# Nanobody variants against a bacterial ABM domain-containing protein

Target, the ABM domain-containing protein: MKDQEITVVYKWTAKAEKGNELKAIYEQVEKQMKENEPGALRVDCFFNESTGVLLVLDLFKDSDALGFHLGTTAAGHFPELLQIAQPGPFLFCGEVPEQLQQAAIGMGLDATFAPKAFGFERSIV

Starting nanobody (VHH), numbered sequentially along the chain: QLQLVESGGGLVQAGGSMRLSCAASRNIGSLVVGWHRQAPGKQRELVAKIFLKFDYYADSVKGRFTISRDNTKNTVYLQMNSLKVEDTAVYYCAALLLGGGIEYWGQGTQVTVSS

Modelled complex:
């Protein structure tokens, strides 16, 4: 089950004076993912005020959830984000099918793909 | 550059069907491609979009319209069934190169639904 999960770690670097706008747009992205994407299992956004860098961690149930996100919420917000911030890199962790890898590359994302090699998860009640 | 050319529009009676085509000048298999429409006096609105095996529909057309793609022909289709007078609009094909923020638009094709 969890061996199908995909994590994407990426950043947006706000242009001068655009940090608050970047955060505001990503609050809407998170809200839309929470409401419309049940396969988006976790979204964490971290913002460095001094650098204007927004780091994002997305956890998707599987590659279908990732593809749905790319075609819906991501596609809806990317044009406005590009006006105010520099994207990337995008680190795709897990088993991303080749067709979806080609789609990300064809979209112009600065993308790196790596399947899981090893790891663990600690469950603490 | 990507060029998009819509075809298949015209006049149709309410309750009828029509299929729009959007021919692309190059491969679109990795792009988000969709149909938008603009009725007289109204803002342009999303009708449907397709990305890989995923599709999305506006509520007003769900169940009546179907978007599909033929990658061997670089063509996206919109099958419109059970047409209503309120579906009358200019229909535009659009494609998004996500990482570049670039949107490509066709010239539009008129769809007129008469009662």
């Amino acid at each position: 089950m969890k061996d199908q999960e995909i994590t994407v770690v990426y950043k947006w670097t706000a242009k001068a004076e655009k940090g608050n706008e970047l955060k505001a747009i990503y609050e809407q992205v998170e809200k839309q993912m929470k409401e419309n994407e049940p396969g988006a299992l976790r979204v964490d956004c971290f913002f460095n005020e001094s650098t204007g860098v927004l780091l994002v961690l997305d956890l998707f149930k599987d590659s279908d959830a990732l593809g749905f996100h790319l075609g819906t919420t991501a596609a809806g917000h990317f044009p406005e984000l590009l006006q105010i911030a520099q994207p990337g890199p995008f680190l795709f962790c897990g088993e991303v099918p080749e067709q979806l890898q080609q789609a990300a590359i064809g979209m112009g994302l600065d993308a790196t793909f790596a399947p899981k090699a090893f790891g663990f998860e600690r469950s603490i009640v | 550059q990507l060029q998009l050319v819509e075809s298949g529009g015209g006049l149709v009676q309410a309750g009828g069907s029509m299929r729009l085509s959007c021919a692309a000048s190059r491969n679109i298999g990795s792009l988000v491609v969709g149909w938008h429409r603009q009725a007289p006096g109204k803002q342009r609105e999303l009708v449907a979009k397709i990305f890989l095996k995923f599709d999305y529909y506006a509520d007003s057309v769900k169940g009546r319209f179907t978007i599909s793609r033929d990658n061997t022909k670089n063509t996206v289709y919109l099958q419109m069934n059970s047409l209503k007078v309120e579906d009358t609009a200019v229909y535009y094909c659009a494609a998004l190169l996500l990482g570049g923020g670039i949107e490509y638009w066709g010239q539009g094709t008129q769809v007129t639904v008469s009662s």

All structures and binding effects described here were predicted from computer models, and none was measured.

## Trial 1: Leu97Asn and Gly100Met

With Leu97Asn and Gly100Met in the binder's CDR3, predicted affinity stayed about where it was. Neither the starting design nor the variant could be placed reliably on the target, so there were no contacts to compare. The starting design remained the current lead.

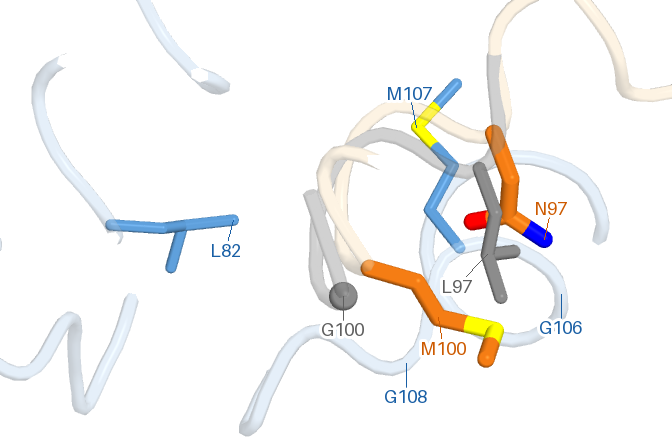
Leu97Asn and Gly100Met, with old side chains in gray, new ones in orange, and target residues Leu82, Gly106, Met107 and Gly108 in blue. Dashes in these pictures mark polar contacts in a single prediction; only those that persist from model to model count as bonds in the text.

## Trial 2: Phe54Tyr and Glu103Tyr

Given Phe54Tyr in CDR2 and Glu103Tyr in CDR3, the variant was expected to far surpass the current lead in binding. A well-defined complex emerged, in which Tyr54 lay against Asp64, Gly67 and Phe68 of a target helix and hydrogen-bonded to Asp64. Tyr103 only grazed the target's Ala75 and Pro79.

Tyrosine adds a hydroxyl to the phenylalanine ring, which may have helped anchor CDR2, but the effects of the two swaps could not be separated. Both were carried forward.

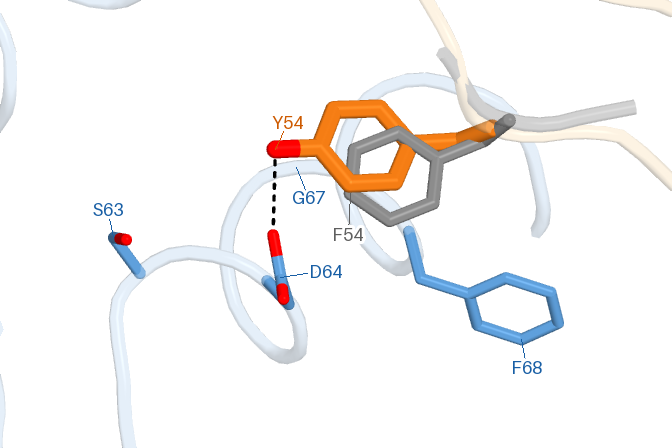
Phe54Tyr with target residues Ser63, Asp64, Gly67 and Phe68.

## Trial 3: Gly99Ser and Gly101Arg

In the variant with Gly99Ser and Gly101Arg in CDR3, the binder's modelled hold on the target was far weaker. Gly99 had made a backbone-to-backbone hydrogen bond with target Met107, while Gly101 had brushed target Pro79 and Leu82. After the swaps, the binder had no reliable placement. The loop may have needed glycine's small size or backbone freedom at one or both positions, and both glycines were retained.

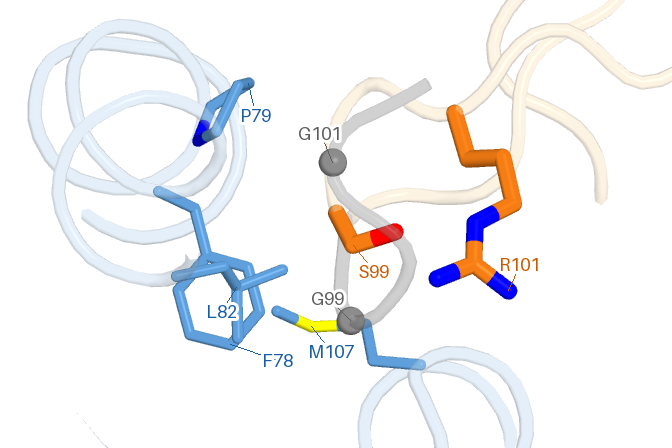
Gly99Ser and Gly101Arg with target residues Phe78, Pro79, Leu82 and Met107.

## Trial 4: Tyr54His

In the prediction, Tyr54His made the binder far less sticky toward the target. Histidine still rested on the target's Asp64, Gly67 and Phe68, with its hydrogen bond going to the Asp64 backbone. The binder even gained contacts: Ser30 met target Ala103, Phe51 met target Gly67, and Lys49 hydrogen-bonded to the backbone of target Gly71.

These contacts did not explain so large a drop, although the smaller, more polar ring may have covered the helix less well. Tyr54 stayed.

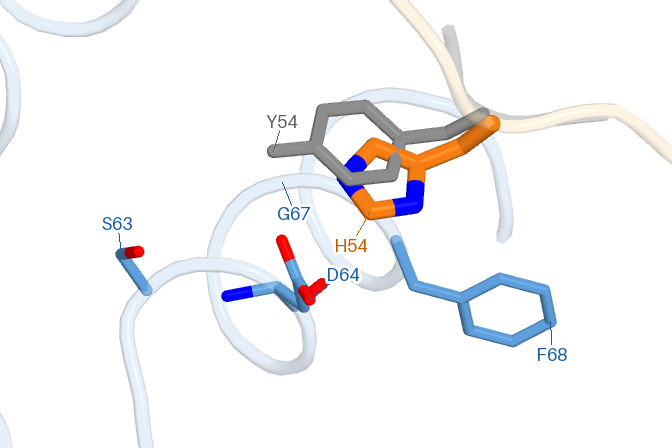
Tyr54His with target residues Ser63, Asp64, Gly67 and Phe68.

## Trial 5: Val32Lys and Tyr54Ala

With Val32Lys in CDR1 and Tyr54Ala in CDR2, predicted affinity fell sharply, and the binding arrangement became uncertain. Val32 had sat against target Ala75, a small nonpolar surface that probably suited a long, charged lysine poorly. Alanine also lacked the ring and hydroxyl that Tyr54 had presented to the helix around target Asp64. Either change could have been responsible, and neither was kept.

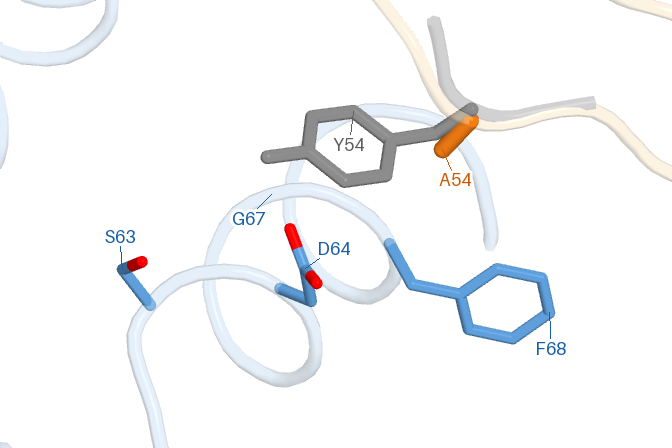
Tyr54Ala, laid onto the earlier design's pose, with target residues Ser63, Asp64, Gly67 and Phe68.

## Trial 6: Gly29Glu

Given Gly29Glu in CDR1, the variant was expected to bind better than the current lead. Gly29 had made no consistent contact, and Glu29 only just reached target Gln99. So light a touch did not account for the gain, though a polar side chain may have suited the interface rim or restrained the loop. The swap was carried forward.

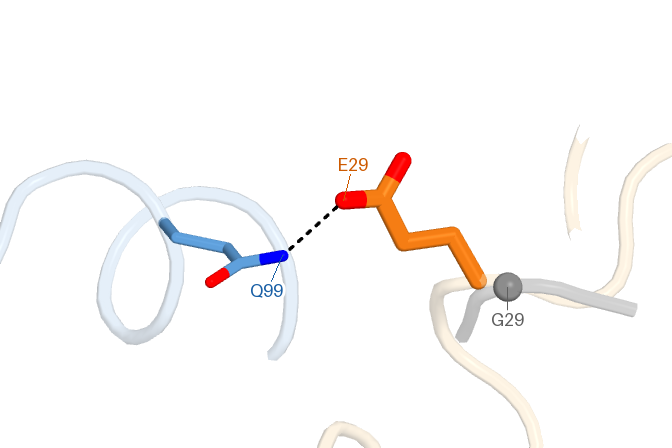
Gly29Glu with target residue Gln99.

## Trial 7: Phe51Val and Leu98Met

In the Phe51Val and Leu98Met variant, the binder's predicted grip was much weaker, and no dependable complex emerged. Phe51 in CDR2 had bridged two helical stretches of the target, touching Leu70 and Gly71 in one and Leu100, Ala103 and Met107 in the other. Leu98 in CDR3 had nestled among target Ala74, Ala75, Phe78, Met107 and Leu109.

Valine was probably too short to replace the bridging ring, though the flexible methionine may also have contributed. Both swaps were dropped.

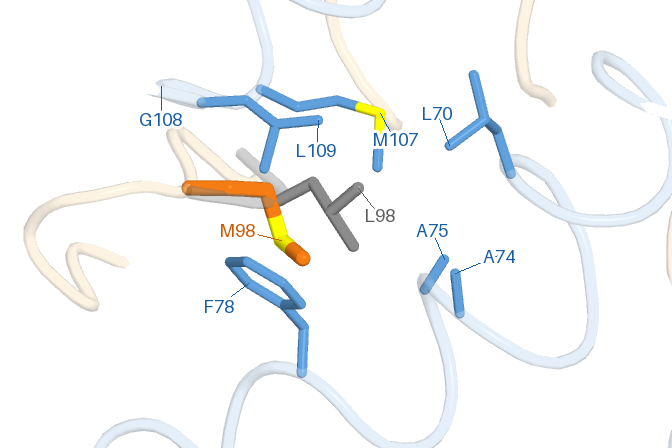
Leu98Met with target residues including Ala74, Ala75, Phe78, Met107 and Leu109.

## Trial 8: Leu97Asp

As modelled, Leu97Asp left the binder much less sticky toward the target. Leu97 had leaned on target Met107, whereas aspartate found no lasting partner, probably because a short, charged side chain was a poor match for nonpolar methionine. The disturbance spread: the binder's Ser30, Val32 and Phe51 lost their packing against target Gly106, Ala75 and Leu100, respectively. Leu97 was retained.

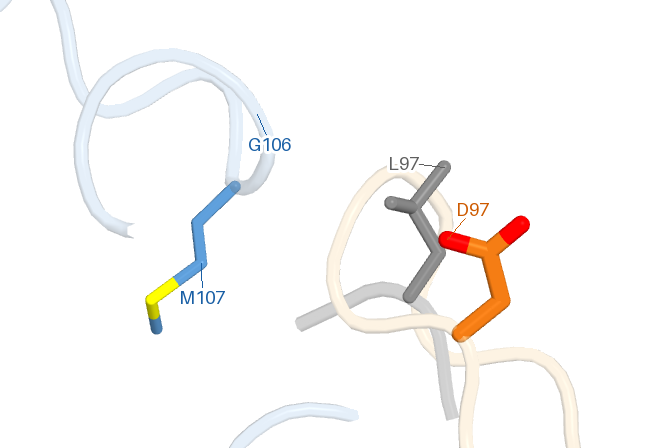
Leu97Asp with target residues Gly106 and Met107.

## Trial 9: Tyr54Thr and Tyr56Ser

With Tyr54Thr and Tyr56Ser in CDR2, computed affinity dropped steeply. Thr54 kept contact with target Phe68 but lost Gly67 and Asp64, including the hydrogen bond. Ser56 merely skimmed target Thr72, on which Tyr56 had rested, and Phe51 lost contact with target Leu100. The small hydroxyl-bearing side chains apparently lacked the reach and surface of the tyrosines. The current lead was unchanged.

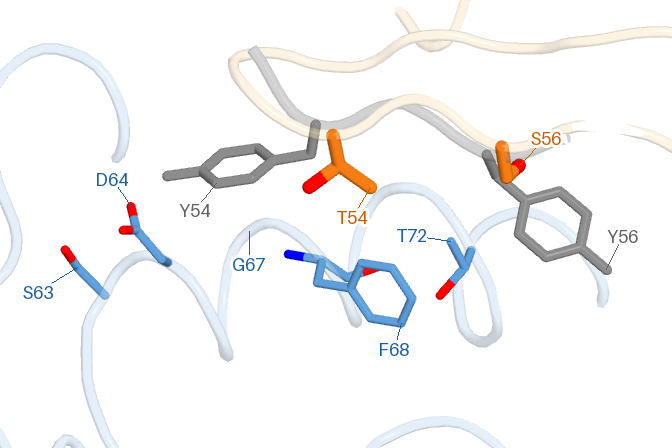
Tyr54Thr and Tyr56Ser with target residues Ser63, Asp64, Gly67, Phe68 and Thr72.

## Trial 10: Phe51Leu and Tyr54Leu

Given Phe51Leu and Tyr54Leu, the variant was expected to fall far short of the current lead in binding, and its position on the target was unresolved. The rings of Phe51 and Tyr54 had covered patches around target Gly71 and Gly67, respectively. Glycine leaves a shallow spot on a helix where a flat ring can lie close. Branched leucines probably fitted less well, and Leu54 had no hydroxyl to offer target Asp64. Neither swap was kept.

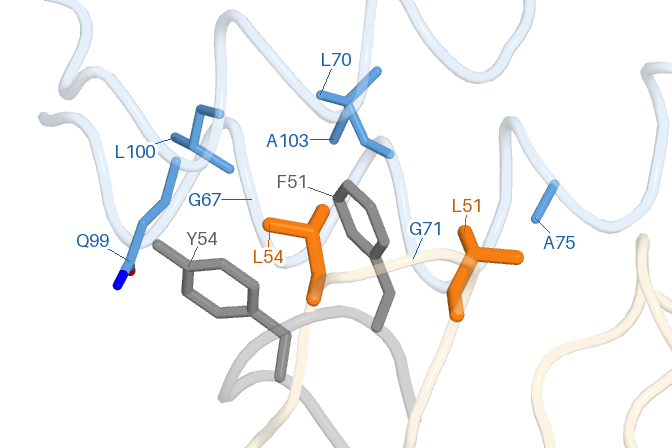
Phe51Leu and Tyr54Leu with target residues including Gly67, Leu70, Gly71, Leu100 and Ala103.

## Trial 11: Leu52Ile

In the Leu52Ile variant, the binder's predicted hold was weaker. At this CDR2 position both side chains lay against target Gln99, Leu100 and Ala103, so the contacts did not explain the difference. Isoleucine branches closer to the backbone and may have fitted less comfortably. Leu52 stayed.

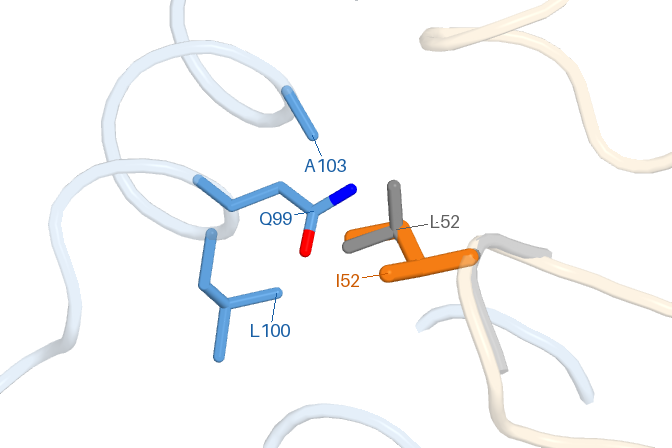
Leu52Ile with target residues Gln99, Leu100 and Ala103.

## Trial 12: Ser30Lys

In the model, Ser30Lys in CDR1 rendered the binder far less sticky. Ser30 had tucked against target Ala103 and Gly106, whereas lysine gave up both and only grazed Gln102. The binder's Phe51 also lost contact with target Leu100. The close approach to this helix probably left too little room for a long, charged side chain, and Ser30 was retained.

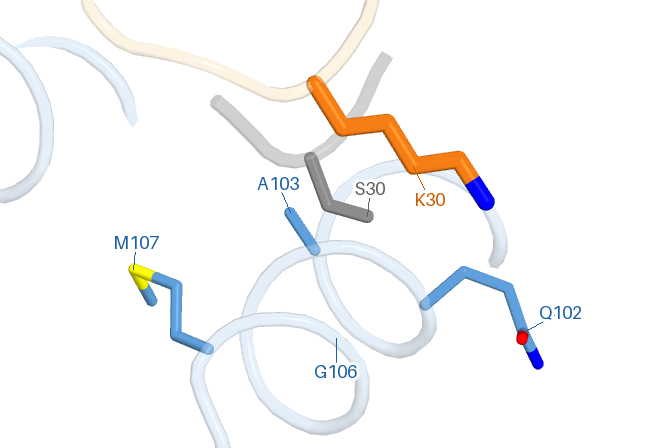
Ser30Lys with target residues Gln102, Ala103, Gly106 and Met107.

## Trial 13: Leu98Val and Gly100Arg

With Leu98Val and Gly100Arg in CDR3, predicted affinity increased. Val98 kept leucine's contacts with target Ala75, Phe78 and Met107 but no longer reached Ala74 or Leu109. Arg100, like the glycine before it, only brushed target Leu82 and Met107, and the binder's Tyr103 lost its contact with target Pro79.

The reduced contacts did not explain the gain. Valine or the replacement of a flexible glycine may have steadied the loop, but neither was tested alone. Both swaps entered the current lead.

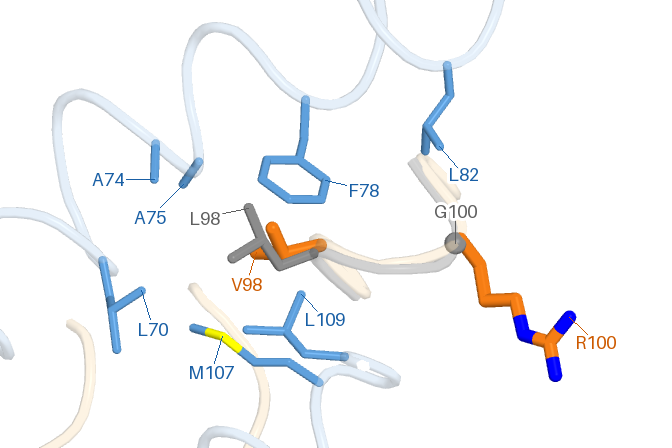
Leu98Val and Gly100Arg with target residues including Ala74, Ala75, Phe78, Leu82, Met107 and Leu109.

## Trial 14: Val32Asp and Phe51Val

Given Val32Asp and Phe51Val, the variant was expected to bind far less well than the current lead. It could not be positioned with confidence. Aspartate put a charge where Val32 had met target Ala75, while valine removed the ring that had spanned from target Leu70 to Met107. Either could have disrupted the nonpolar center of the interface, and both were dropped.

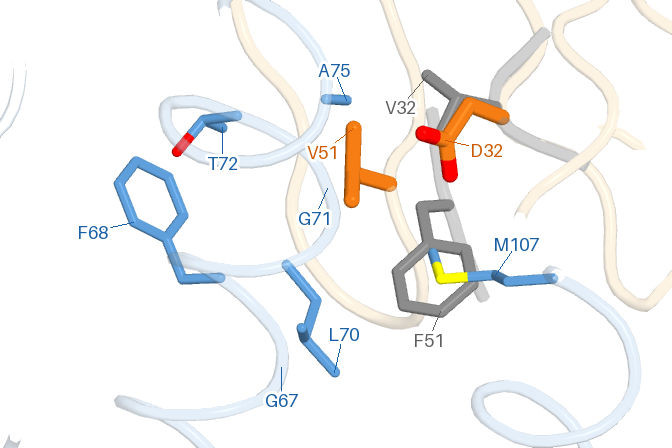
Val32Asp and Phe51Val, laid onto the earlier design's pose, with target residues including Leu70, Gly71, Ala75 and Met107.

## Trial 15: Tyr56Gly and Gly101Ser

In the Tyr56Gly and Gly101Ser variant, the binder's computed grip was far weaker, with no clear binding arrangement. Glycine removed the ring that had rested on target Thr72 and may have loosened CDR2. Serine added bulk where Gly101 had passed close to target Pro79 and Leu82. The share of each swap was unknown, and neither was kept.

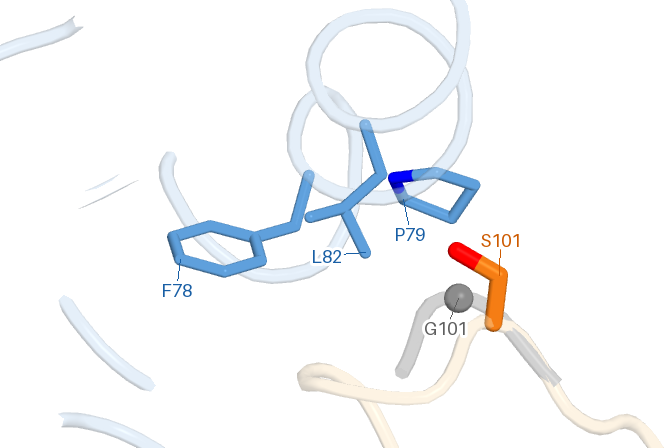
Gly101Ser with target residues Phe78, Pro79 and Leu82.

## Trial 16: Leu97Ala

In the prediction, Leu97Ala made the binder much less sticky. Leucine's packing against target Met107 dwindled to a faint touch. Together with Leu97Asp, this suggested that the position needed nonpolar bulk and that avoiding a charge was not enough. Leu97 stayed.

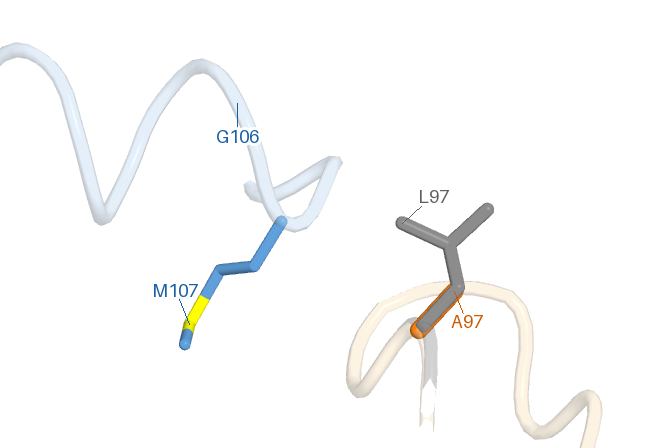
Leu97Ala with target residues Gly106 and Met107.

## Trial 17: Lys49Ile and Tyr54Phe

With Lys49Ile and Tyr54Phe in CDR2, predicted affinity fell greatly, and the complex was no longer well defined. Lys49 had lain against target Thr72 and hydrogen-bonded to its backbone, while Tyr54 had hydrogen-bonded to target Asp64. Neither new side chain could form such a bond, which suggested that at least one of these polar links mattered. The current lead was unchanged.

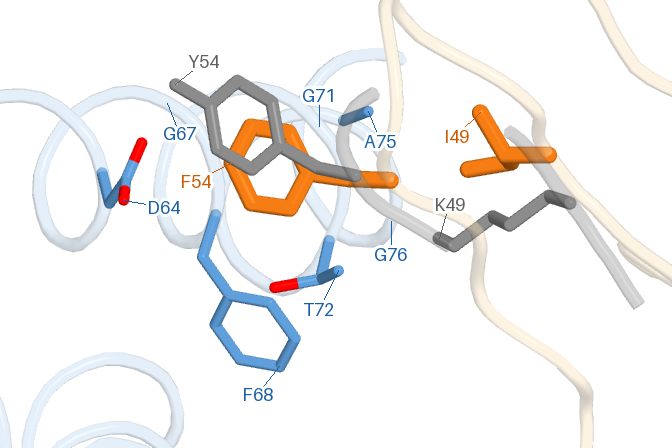
Lys49Ile and Tyr54Phe with target residues including Asp64, Gly67, Phe68, Gly71 and Thr72.

## Trial 18: Tyr54His and Leu97Asp

Given Tyr54His and Leu97Asp, the variant was expected to trail the current lead in binding by a wide margin. His54 still lay on target Asp64, Gly67 and Phe68 but made no hydrogen bond. Asp97 lost leucine's contact with target Met107, and Phe51 parted from target Leu100. Each swap had been strongly unfavorable alone, so both probably contributed. Neither was kept.

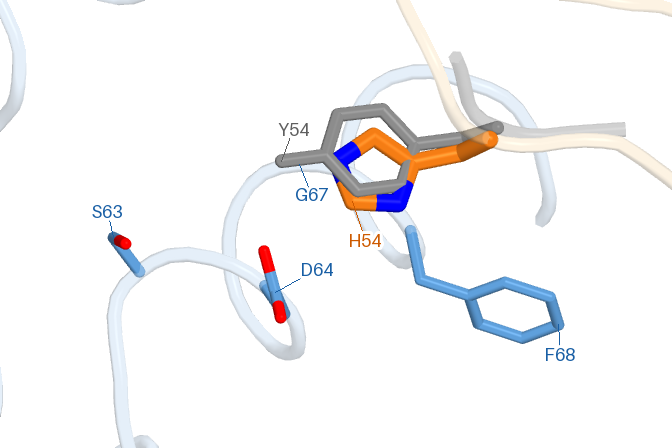
Tyr54His with target residues Ser63, Asp64, Gly67 and Phe68.

## The final design

The best design was the variant from trial 13, carrying Gly29Glu, Phe54Tyr, Leu98Val, Gly100Arg and Glu103Tyr. It had a confidently modelled interface and was predicted to bind far better than the start.

Final sequence: QLQLVESGGGLVQAGGSMRLSCAASRNIESLVVGWHRQAPGKQRELVAKIFLKYDYYADSVKGRFTISRDNTKNTVYLQMNSLKVEDTAVYYCAALLVGRGIYYWGQGTQVTVSS

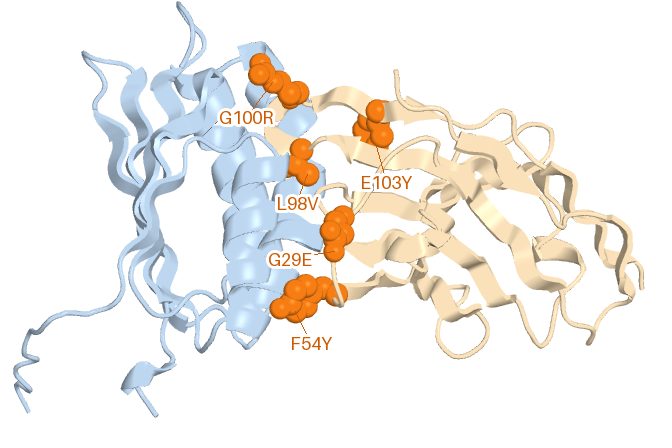
The whole final complex, with the target in pale blue, the binder in pale orange and side chains that differ from the start as orange spheres.

## What the target wanted from a binder

The predictions favored aromatic CDR2 residues laid across the target's helices. Phe51 bridged the surfaces around target Gly71 and Ala103, Tyr54 covered target Gly67 and hydrogen-bonded to Asp64, and Tyr56 rested on target Thr72. Of these, only Tyr54 was tested alone. Nearby, leucine was preferred to isoleucine at position 52, Lys49 bonded to the backbone of target Thr72, and Lys53, which was never varied, formed a salt bridge with target Asp64.

In CDR3, the favored design surrounded target Met107 with a bulky nonpolar Leu97, a compact Val98 and a backbone hydrogen bond from Gly99, while Leu96 covered target Ala75 and Pro79. In CDR1, it kept a small Ser30 and a nonpolar Val32.

New charges were accommodated at the rim, at binder positions 29 and 100. The predictions argued against lysine at 30, aspartate or alanine at 97, and histidine at 54. On the less certain evidence of paired swaps, they also disfavored a charge at 32, loss of the rings at 51 and 56, and replacement of Lys49, Gly99 or Gly101.